# Fitting a minibinder to a Rhizophagus SAM domain

The binder covers a largely helical surface of a SAM domain-containing protein from Rhizophagus, where charged and hydrophobic side chains lie close together. Every structure here is computed, and each effect on binding comes from calculation rather than experiment.

Target: MSTTSTTPVNPIVIQMPYPYSPSPSNTSIHPTSIHPILSPTTNHELPSVTEFFLNLNQKYNCNNVYSKFENAFLEEEIMVNAIKDLTDEQMIKLGIVKIGWQKNIRQAAQRY

Starting minibinder, 89 residues: HNESEEERRRRERREEILDRLMRNLRQMLRYAEEETMTRAIRREIFEAIDAISSLAEELEEIGDPEAREYARLLKNGDIEEMLRAVEAA

Predicted structure:
């Protein structure tokens, strides 16, 4: 068969930061409205625990329900990428005692 | 006879265990409704979890069918469902 030993060599093409278009493009995304917490994050960059729970409040249109767990996660030093691995019992110990909260939090954390 | 002395002892012990279980479950839900999960509140929740685990073991030692059903509900981790079941009984 194929021993396609893909040589995942350094892809030469991308290693050089090619000059972006030099025209400082007319984009004026100079956001006066830098919302302190609404920066979108990629999957490579983890949102802070604060951003994660605030996004949950917004997603479910609820008033500060999910942000109340923020301090517990900060004190236990649990980062967002570890949330998917928490057991139900561990979530309850963090105060997340309702199964709907546990499911919504775990679902939102899957991509990280 | 409607119930042997041994059956009565099992029922009374189960009822006592369920009563203590209900108090711990209610306390967990009450603390979790606080606006912030402080370390002190989480410590109380953790202590309630330990008490619930110990009570669940006592419930399984009784071994009757009703006790098994409550233990199964606790395994699901649905604290609100367990509390509703105990309160309806």
């Amino acid at each position: 068969m194929s021993t396609t030993s893909t040589t995942p060599v350094n892809p030469i093409v991308i290693q050089m930061p090619y000059p972006y278009s030099p025209s400082p493009s007319n984009t004026s995304i100079h956001p006066t409205s830098i919302h302190p917490i609404l920066s979108p994050t990629t999957n490579h960059e983890l949102p802070s625990v604060t951003e994660f729970f605030l996004n949950l409040n917004q997603k479910y249109n609820c008033n500060n329900v999910y942000s109340k767990f923020e301090n517990a996660f900060l004190e236990e030093e649990i980062m967002v990428n570890a949330i998917k691995d928490l057991t139900d019992e561990q979530m309850i110990k963090l105060g997340i005692v309702k199964i709907g909260w546990q499911k919504n939090i775990r679902q939102a954390a899957q991509r990280y | 006879h409607n119930e042997s002395e041994e059956e009565r002892r099992r029922r009374e012990r189960r009822e006592e265990i369920l009563d203590r279980l209900m108090r711990n479950l209610r306390q967990m839900l009450r603390y979790a409704e606080e606006e912030t999960m402080t370390r002190a509140i989480r410590r109380e929740i953790f202590e309630a979890i330990d008490a619930i685990s110990s009570l669940a073991e006592e419930l399984e030692e009784i071994g009757d069918p009703e006790a098994r059903e409550y233990a199964r509900l606790l395994k699901n981790g649905d604290i609100e469902e367990m509390l509703r079941a105990v309160e309806a009984a």

Each candidate is built on the running best and compared with it. All substitutions are in the binder.

## Arg42 to His

Problem: Is Arg42 to His bad news for predicted binding?

Solution: Yes, predicted binding suffers. In helix 2, Arg42 rests against target Ala72 and Leu94 and forms salt bridges with Glu75 and Glu76. Histidine, shorter and mostly neutral, probably cannot replace them, and the candidate has no reliable placement.

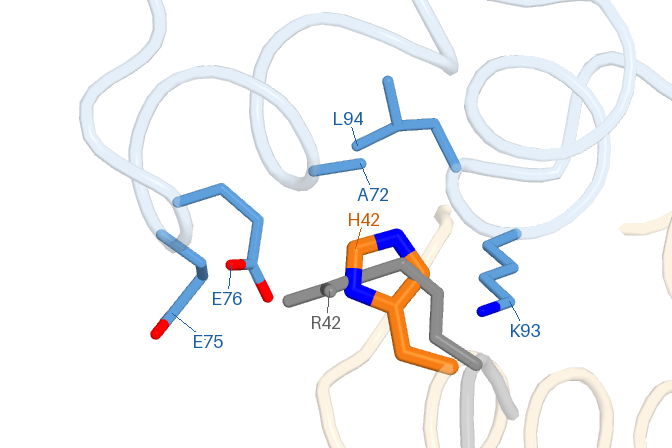
Arg42 to His near target Glu75 and Glu76, with the old side chain gray, the new orange and target residues blue. Only one of the repeated predictions is pictured each time, with dashes for its possible hydrogen bonds; only those that persist from model to model count as bonds in the text.

## Glu34 to His, Arg42 to Tyr, Glu80 to Arg

Problem: What would you expect these substitutions to do to binding?

Solution: Probably weaken it. Loop residue Glu34 grazes target Lys68, while Glu80 in helix 4 pairs with target Lys98. All three original charges are removed or reversed, and docking becomes uncertain, with no single cause isolated.

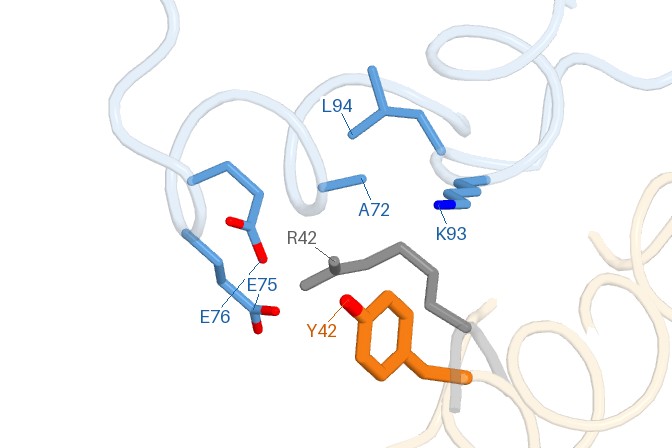
Arg42 to Tyr near target Glu75 and Glu76, overlaid on the earlier pose.

## Met28 to Asp, Arg42 to Pro, Ile79 to Leu

Problem: How does this trio change predicted affinity?

Solution: It lowers it. Met28 (helix 1) and Ile79 (helix 4) both skim target Val97. Aspartate brings charge to a hydrophobic spot, and proline may disrupt helix 2. Any of the three could explain why no dependable pose emerges.

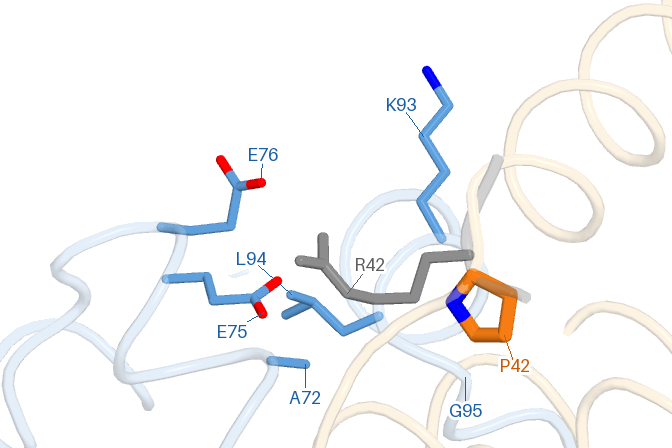
Arg42 to Pro near target Ala72 and Leu94, overlaid on the earlier pose.

## Arg42 to Tyr

Problem: Is the predicted effect of this substitution alone positive, negative or null?

Solution: Negative, again without a trustworthy pose. Tyrosine offers bulk but no positive charge, suggesting that the target's two glutamates need a cationic partner.

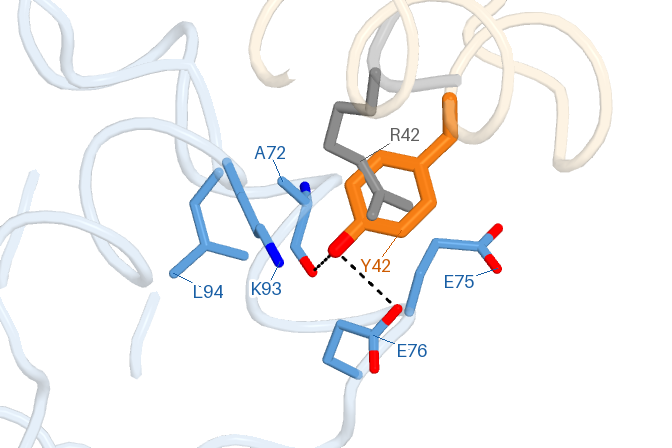
Arg42 to Tyr beside target Ala72, Glu75 and Glu76.

## Glu35 to Lys, Ile45 to Phe, Glu80 to Arg

Problem: Do these substitutions spell trouble for predicted binding?

Solution: Yes, it suffers, and the placement is unreliable. Loop residue 35 and residue 80 turn positive near target Lys68 and Lys98, inviting repulsion. Phenylalanine in helix 2 may crowd target Ile92 and Gly95, which Ile45 only brushes. These effects cannot be separated.

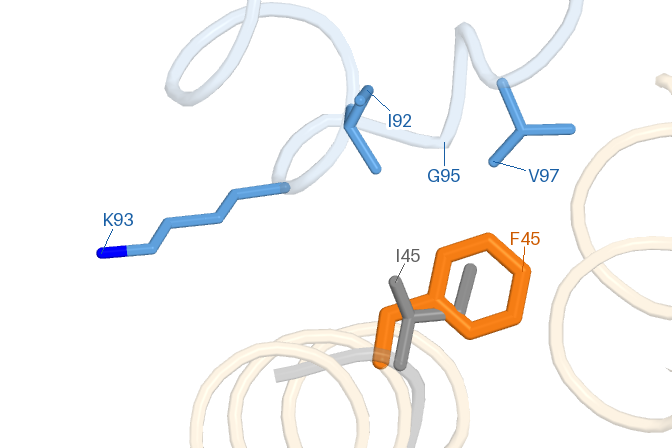
Ile45 to Phe near target Ile92 and Gly95, overlaid on the earlier pose.

## Ala32 to Val, Glu35 to Leu, Phe46 to Tyr

Problem: What should this combination do to binding strength?

Solution: Probably weaken it. Ala32 in helix 1 makes a backbone hydrogen bond to target Lys68, and Phe46 in helix 2 leans on target Lys93. Added bulk at either, or the lost charge at 35, could account for the uncertain docking.

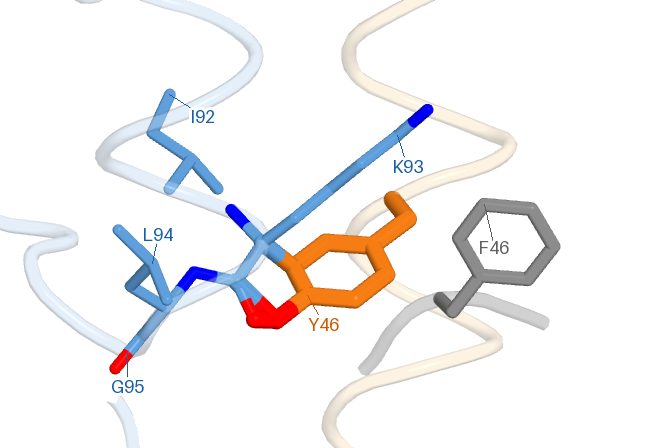
Phe46 to Tyr beside target Ile92 and Lys93.

## Met37 to Ile

Problem: How does Met37 to Ile change predicted affinity?

Solution: It raises it greatly, and this becomes the running best. The loop residue keeps its backbone-to-backbone hydrogen bond with target Lys68 and its packing against Lys68, Phe69 and Gly95. Binder Glu34 and Gly77 gain backbone hydrogen bonds to target Lys68 and Gln102, respectively, though Glu80 loses its salt bridge. Branched isoleucine may steady the loop.

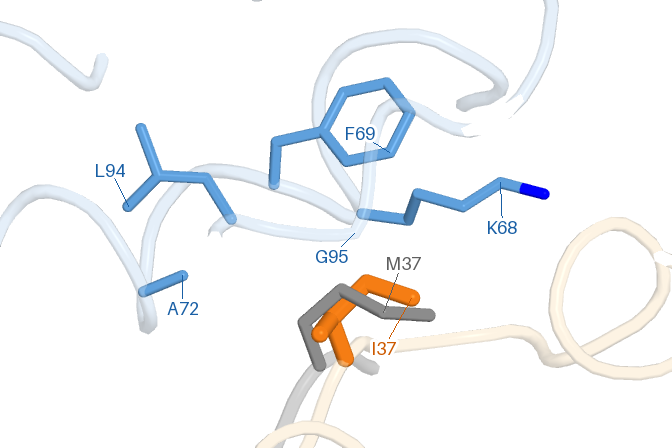
Met37 to Ile beside target Lys68, Phe69 and Gly95.

## Ala32 to Gly

Problem: Is the computed effect on affinity positive, negative or null?

Solution: Strongly negative. Ala32 bonds to target Lys68 and now also touches Trp101, whereas glycine holds no lasting contact. The binder shifts, and its Arg42 loses the salt bridge to target Glu75. Removing the methyl group may loosen both packing and helix.

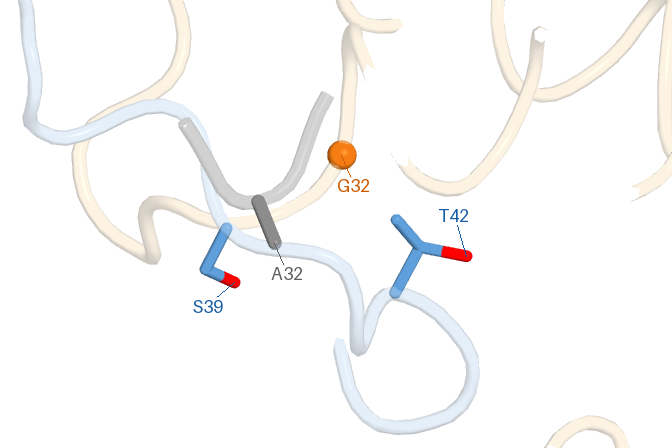
Ala32 to Gly near target Ser39 and Thr42, with the old binder overlaid on the new pose.

## Leu74 to Gln

Problem: Is Leu74 to Gln bad news for binding?

Solution: Yes, it is predicted to suffer. Leu74 in helix 3 grazes target Ile92, and glutamine grazes both Ile92 and Glu89. Such faint contacts do not explain the loss.

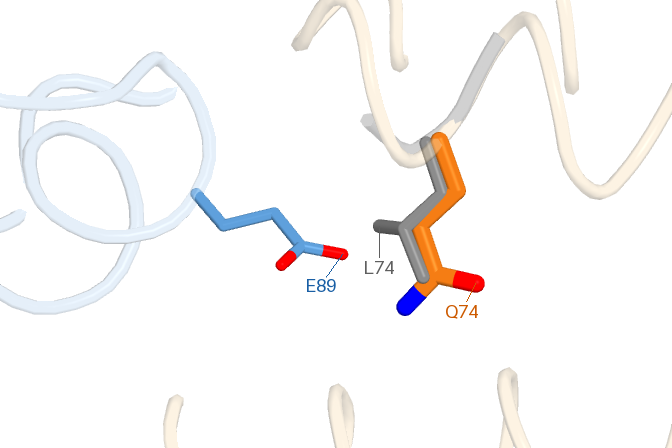
Leu74 to Gln near target Glu89, with the old binder overlaid on the new pose.

## Glu34 to Gln

Problem: What would you expect Glu34 to Gln to do to binding?

Solution: Probably weaken it. The backbone hydrogen bond to target Lys68 survives, but binder Ile45 loses its packing against target Ile92. Glutamine is similar in size, so the missing negative charge may matter.

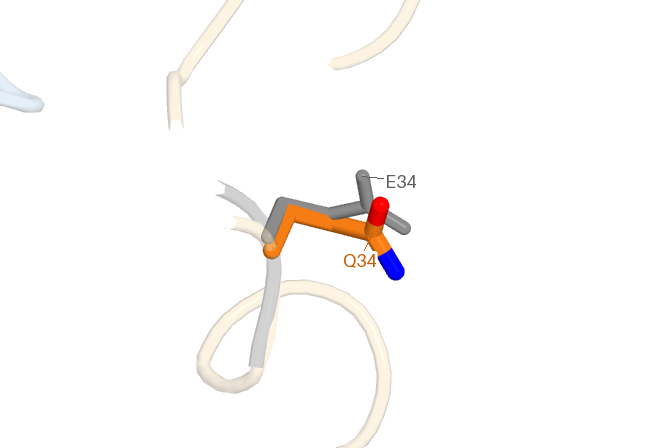
Glu34 to Gln, with no target residue close enough to draw.

## Glu34 to Ser

Problem: How does Glu34 to Ser change predicted affinity?

Solution: It lowers it sharply. The bond to target Lys68 fades to a glancing touch, and binder Gly77 and Ile79 lose their hold on target Gln102 and Ile92. Binder Leu29 and Glu80 engage target Lys98, apparently without compensating. Length may matter here as well as charge.

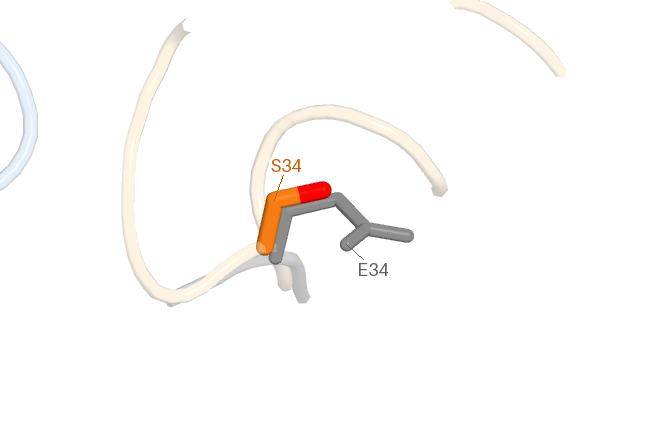
Glu34 to Ser, with no target residue near enough to show.

## Met28 to Ile, Ala32 to Gly, Ser53 to His

Problem: Is the predicted effect of this set positive, negative or null?

Solution: Positive, and all three are carried forward. Ile28 settles against target Val97, which methionine only skimmed. In helix 2, His53 reaches target Glu89, packing and hydrogen bonding where serine had no stable contact, and binder Ile49 also meets Glu89. Gly32 gives up target Trp101 but keeps the Lys68 bond. Since glycine alone does badly, its companions probably compensate, though neither is tested separately.

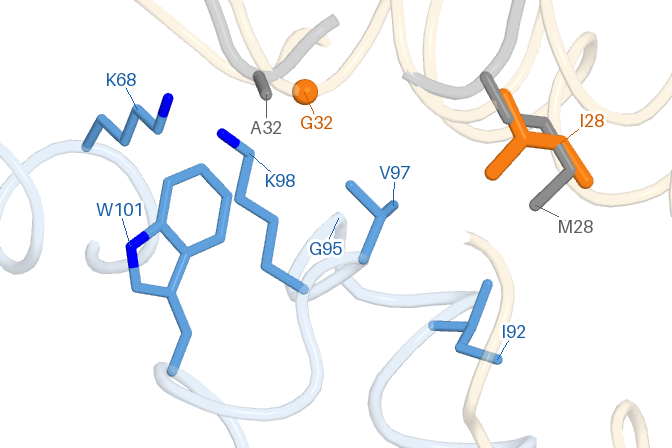
Ala32 to Gly and Met28 to Ile near target Lys68, Val97 and Trp101.

## Arg39 to Ala

Problem: Does Arg39 to Ala spell trouble for binding?

Solution: Yes, predicted binding suffers. Both side chains in helix 2 merely brush target Glu75, so contacts explain little. Arginine may supply longer-range attraction to this acidic patch.

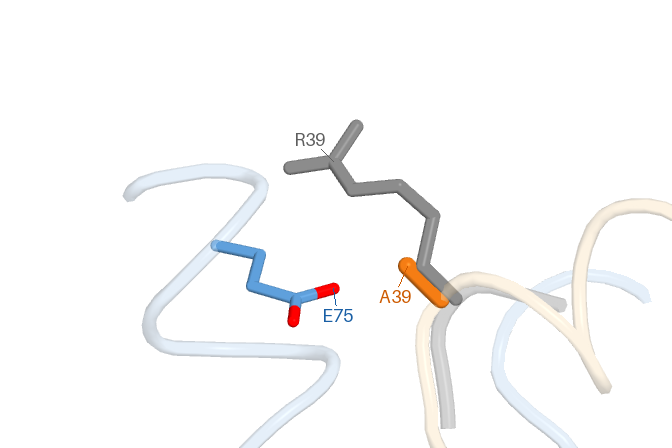
Arg39 to Ala near target Glu75.

## Ile45 to Thr

Problem: What should Ile45 to Thr do to binding strength?

Solution: Probably weaken it. Ile45 sits against target Ile92, which threonine scarcely reaches. A smaller, more polar side chain seems a poor match for this hydrophobic spot.

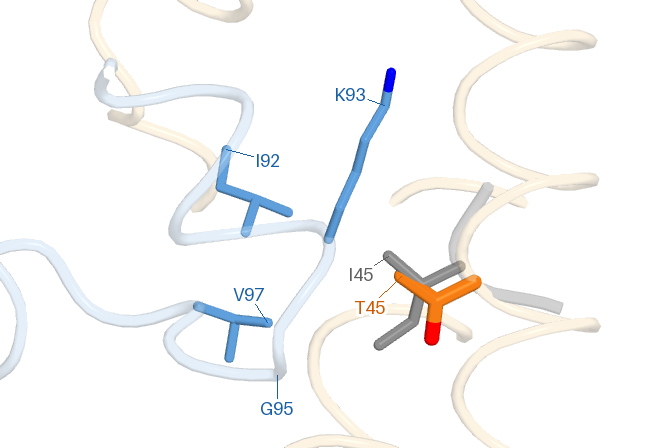
Ile45 to Thr beside target Ile92 and Val97.

## Phe46 to Thr

Problem: How does Phe46 to Thr change predicted affinity?

Solution: It raises it, giving a new running best. Threonine still lies against target Lys93, while binder Ile37 loses contact with target Gly95. The contacts do not explain the gain, but the aromatic ring appears dispensable.

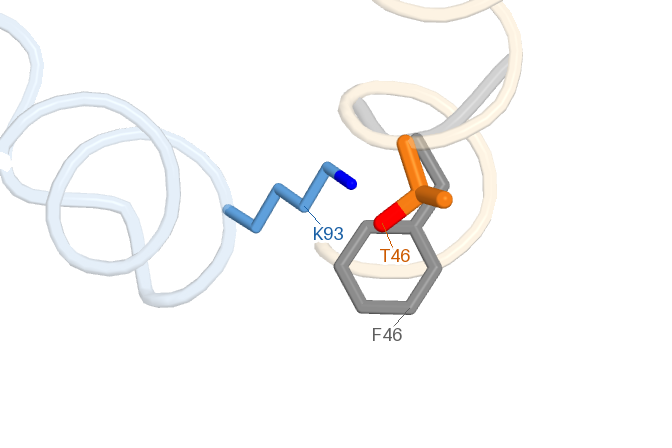
Phe46 to Thr beside target Lys93.

## Arg20 to Leu

Problem: Is the computed effect on affinity positive, negative or null?

Solution: Essentially null, so the running best stands. Neither side chain at this helix 1 position keeps contact with the target, which probably explains the indifference.

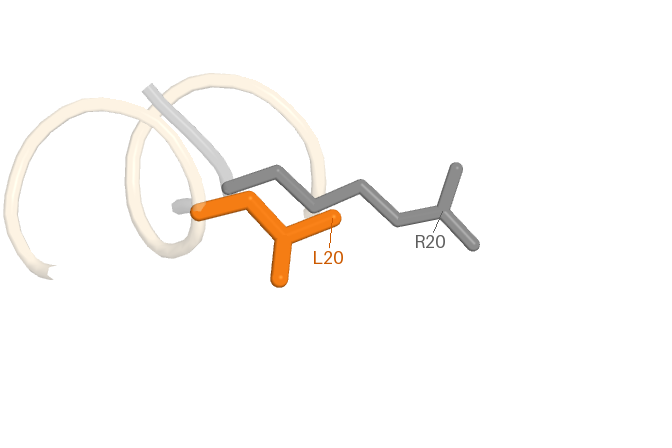
Arg20 to Leu, with no target residue within drawing range.

## Leu29 to Met, Glu34 to Val, Glu35 to Leu

Problem: Are these substitutions bad news for predicted binding?

Solution: Yes, it suffers badly, and no credible pose remains. Leu29 in helix 1 only grazes target Val97, while two acidic loop residues near target Lys68 turn hydrophobic. That fits the earlier losses at Glu34, without isolating a cause.

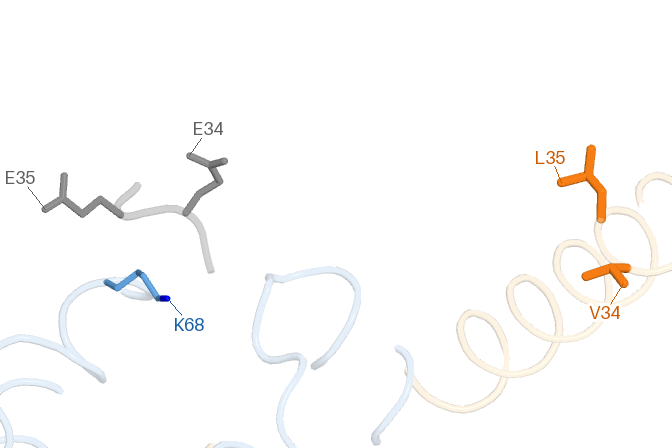
Glu35 to Leu and Glu34 to Val near target Lys68, overlaid on the earlier pose.

## What this target wants

The overall best carries Met28 to Ile, Ala32 to Gly, Met37 to Ile, Phe46 to Thr and Ser53 to His. Its interface is confidently modelled, and its predicted binding is far better than the starting design's.

Final sequence: HNESEEERRRRERREEILDRLMRNLRQILRYGEEETITRAIRREITEAIDAIHSLAEELEEIGDPEAREYARLLKNGDIEEMLRAVEAA

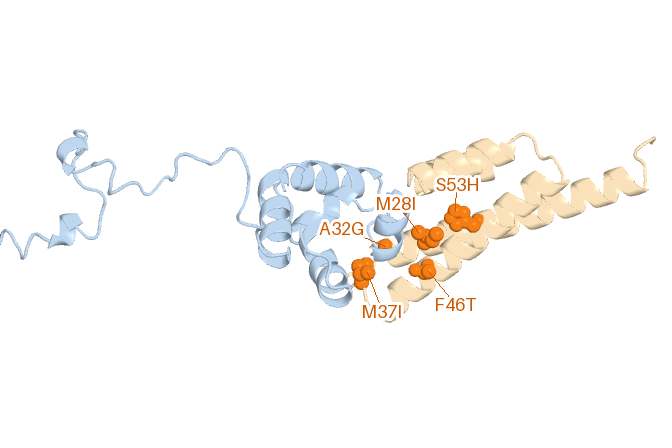
The final complex, with the target pale blue, the binder pale orange and changed side chains as orange spheres.

The predictions favor matching charges: binder Arg42 against target Glu75 and Glu76, Arg39 nearby, and glutamate at 34 near target Lys68. Binder Glu33 also pairs with target Lys98, while backbone hydrogen bonds tie binder residues 32 and 34 to Lys68, and Gly77 to Gln102.

They also favor branched hydrophobic packing: binder Ile37 against target Lys68 and Phe69, Ile28 against Val97, and Ile45, Ile49 and Ile79 around Ile92. Small, polar Thr46 suits target Lys93, and His53 offers a hydrogen bond to target Glu89, though its own contribution is unresolved.

The models argue against removing the charges at binder positions 34, 39 and 42, putting polar side chains at 45 or 74, or introducing Gly32 without its accompanying substitutions.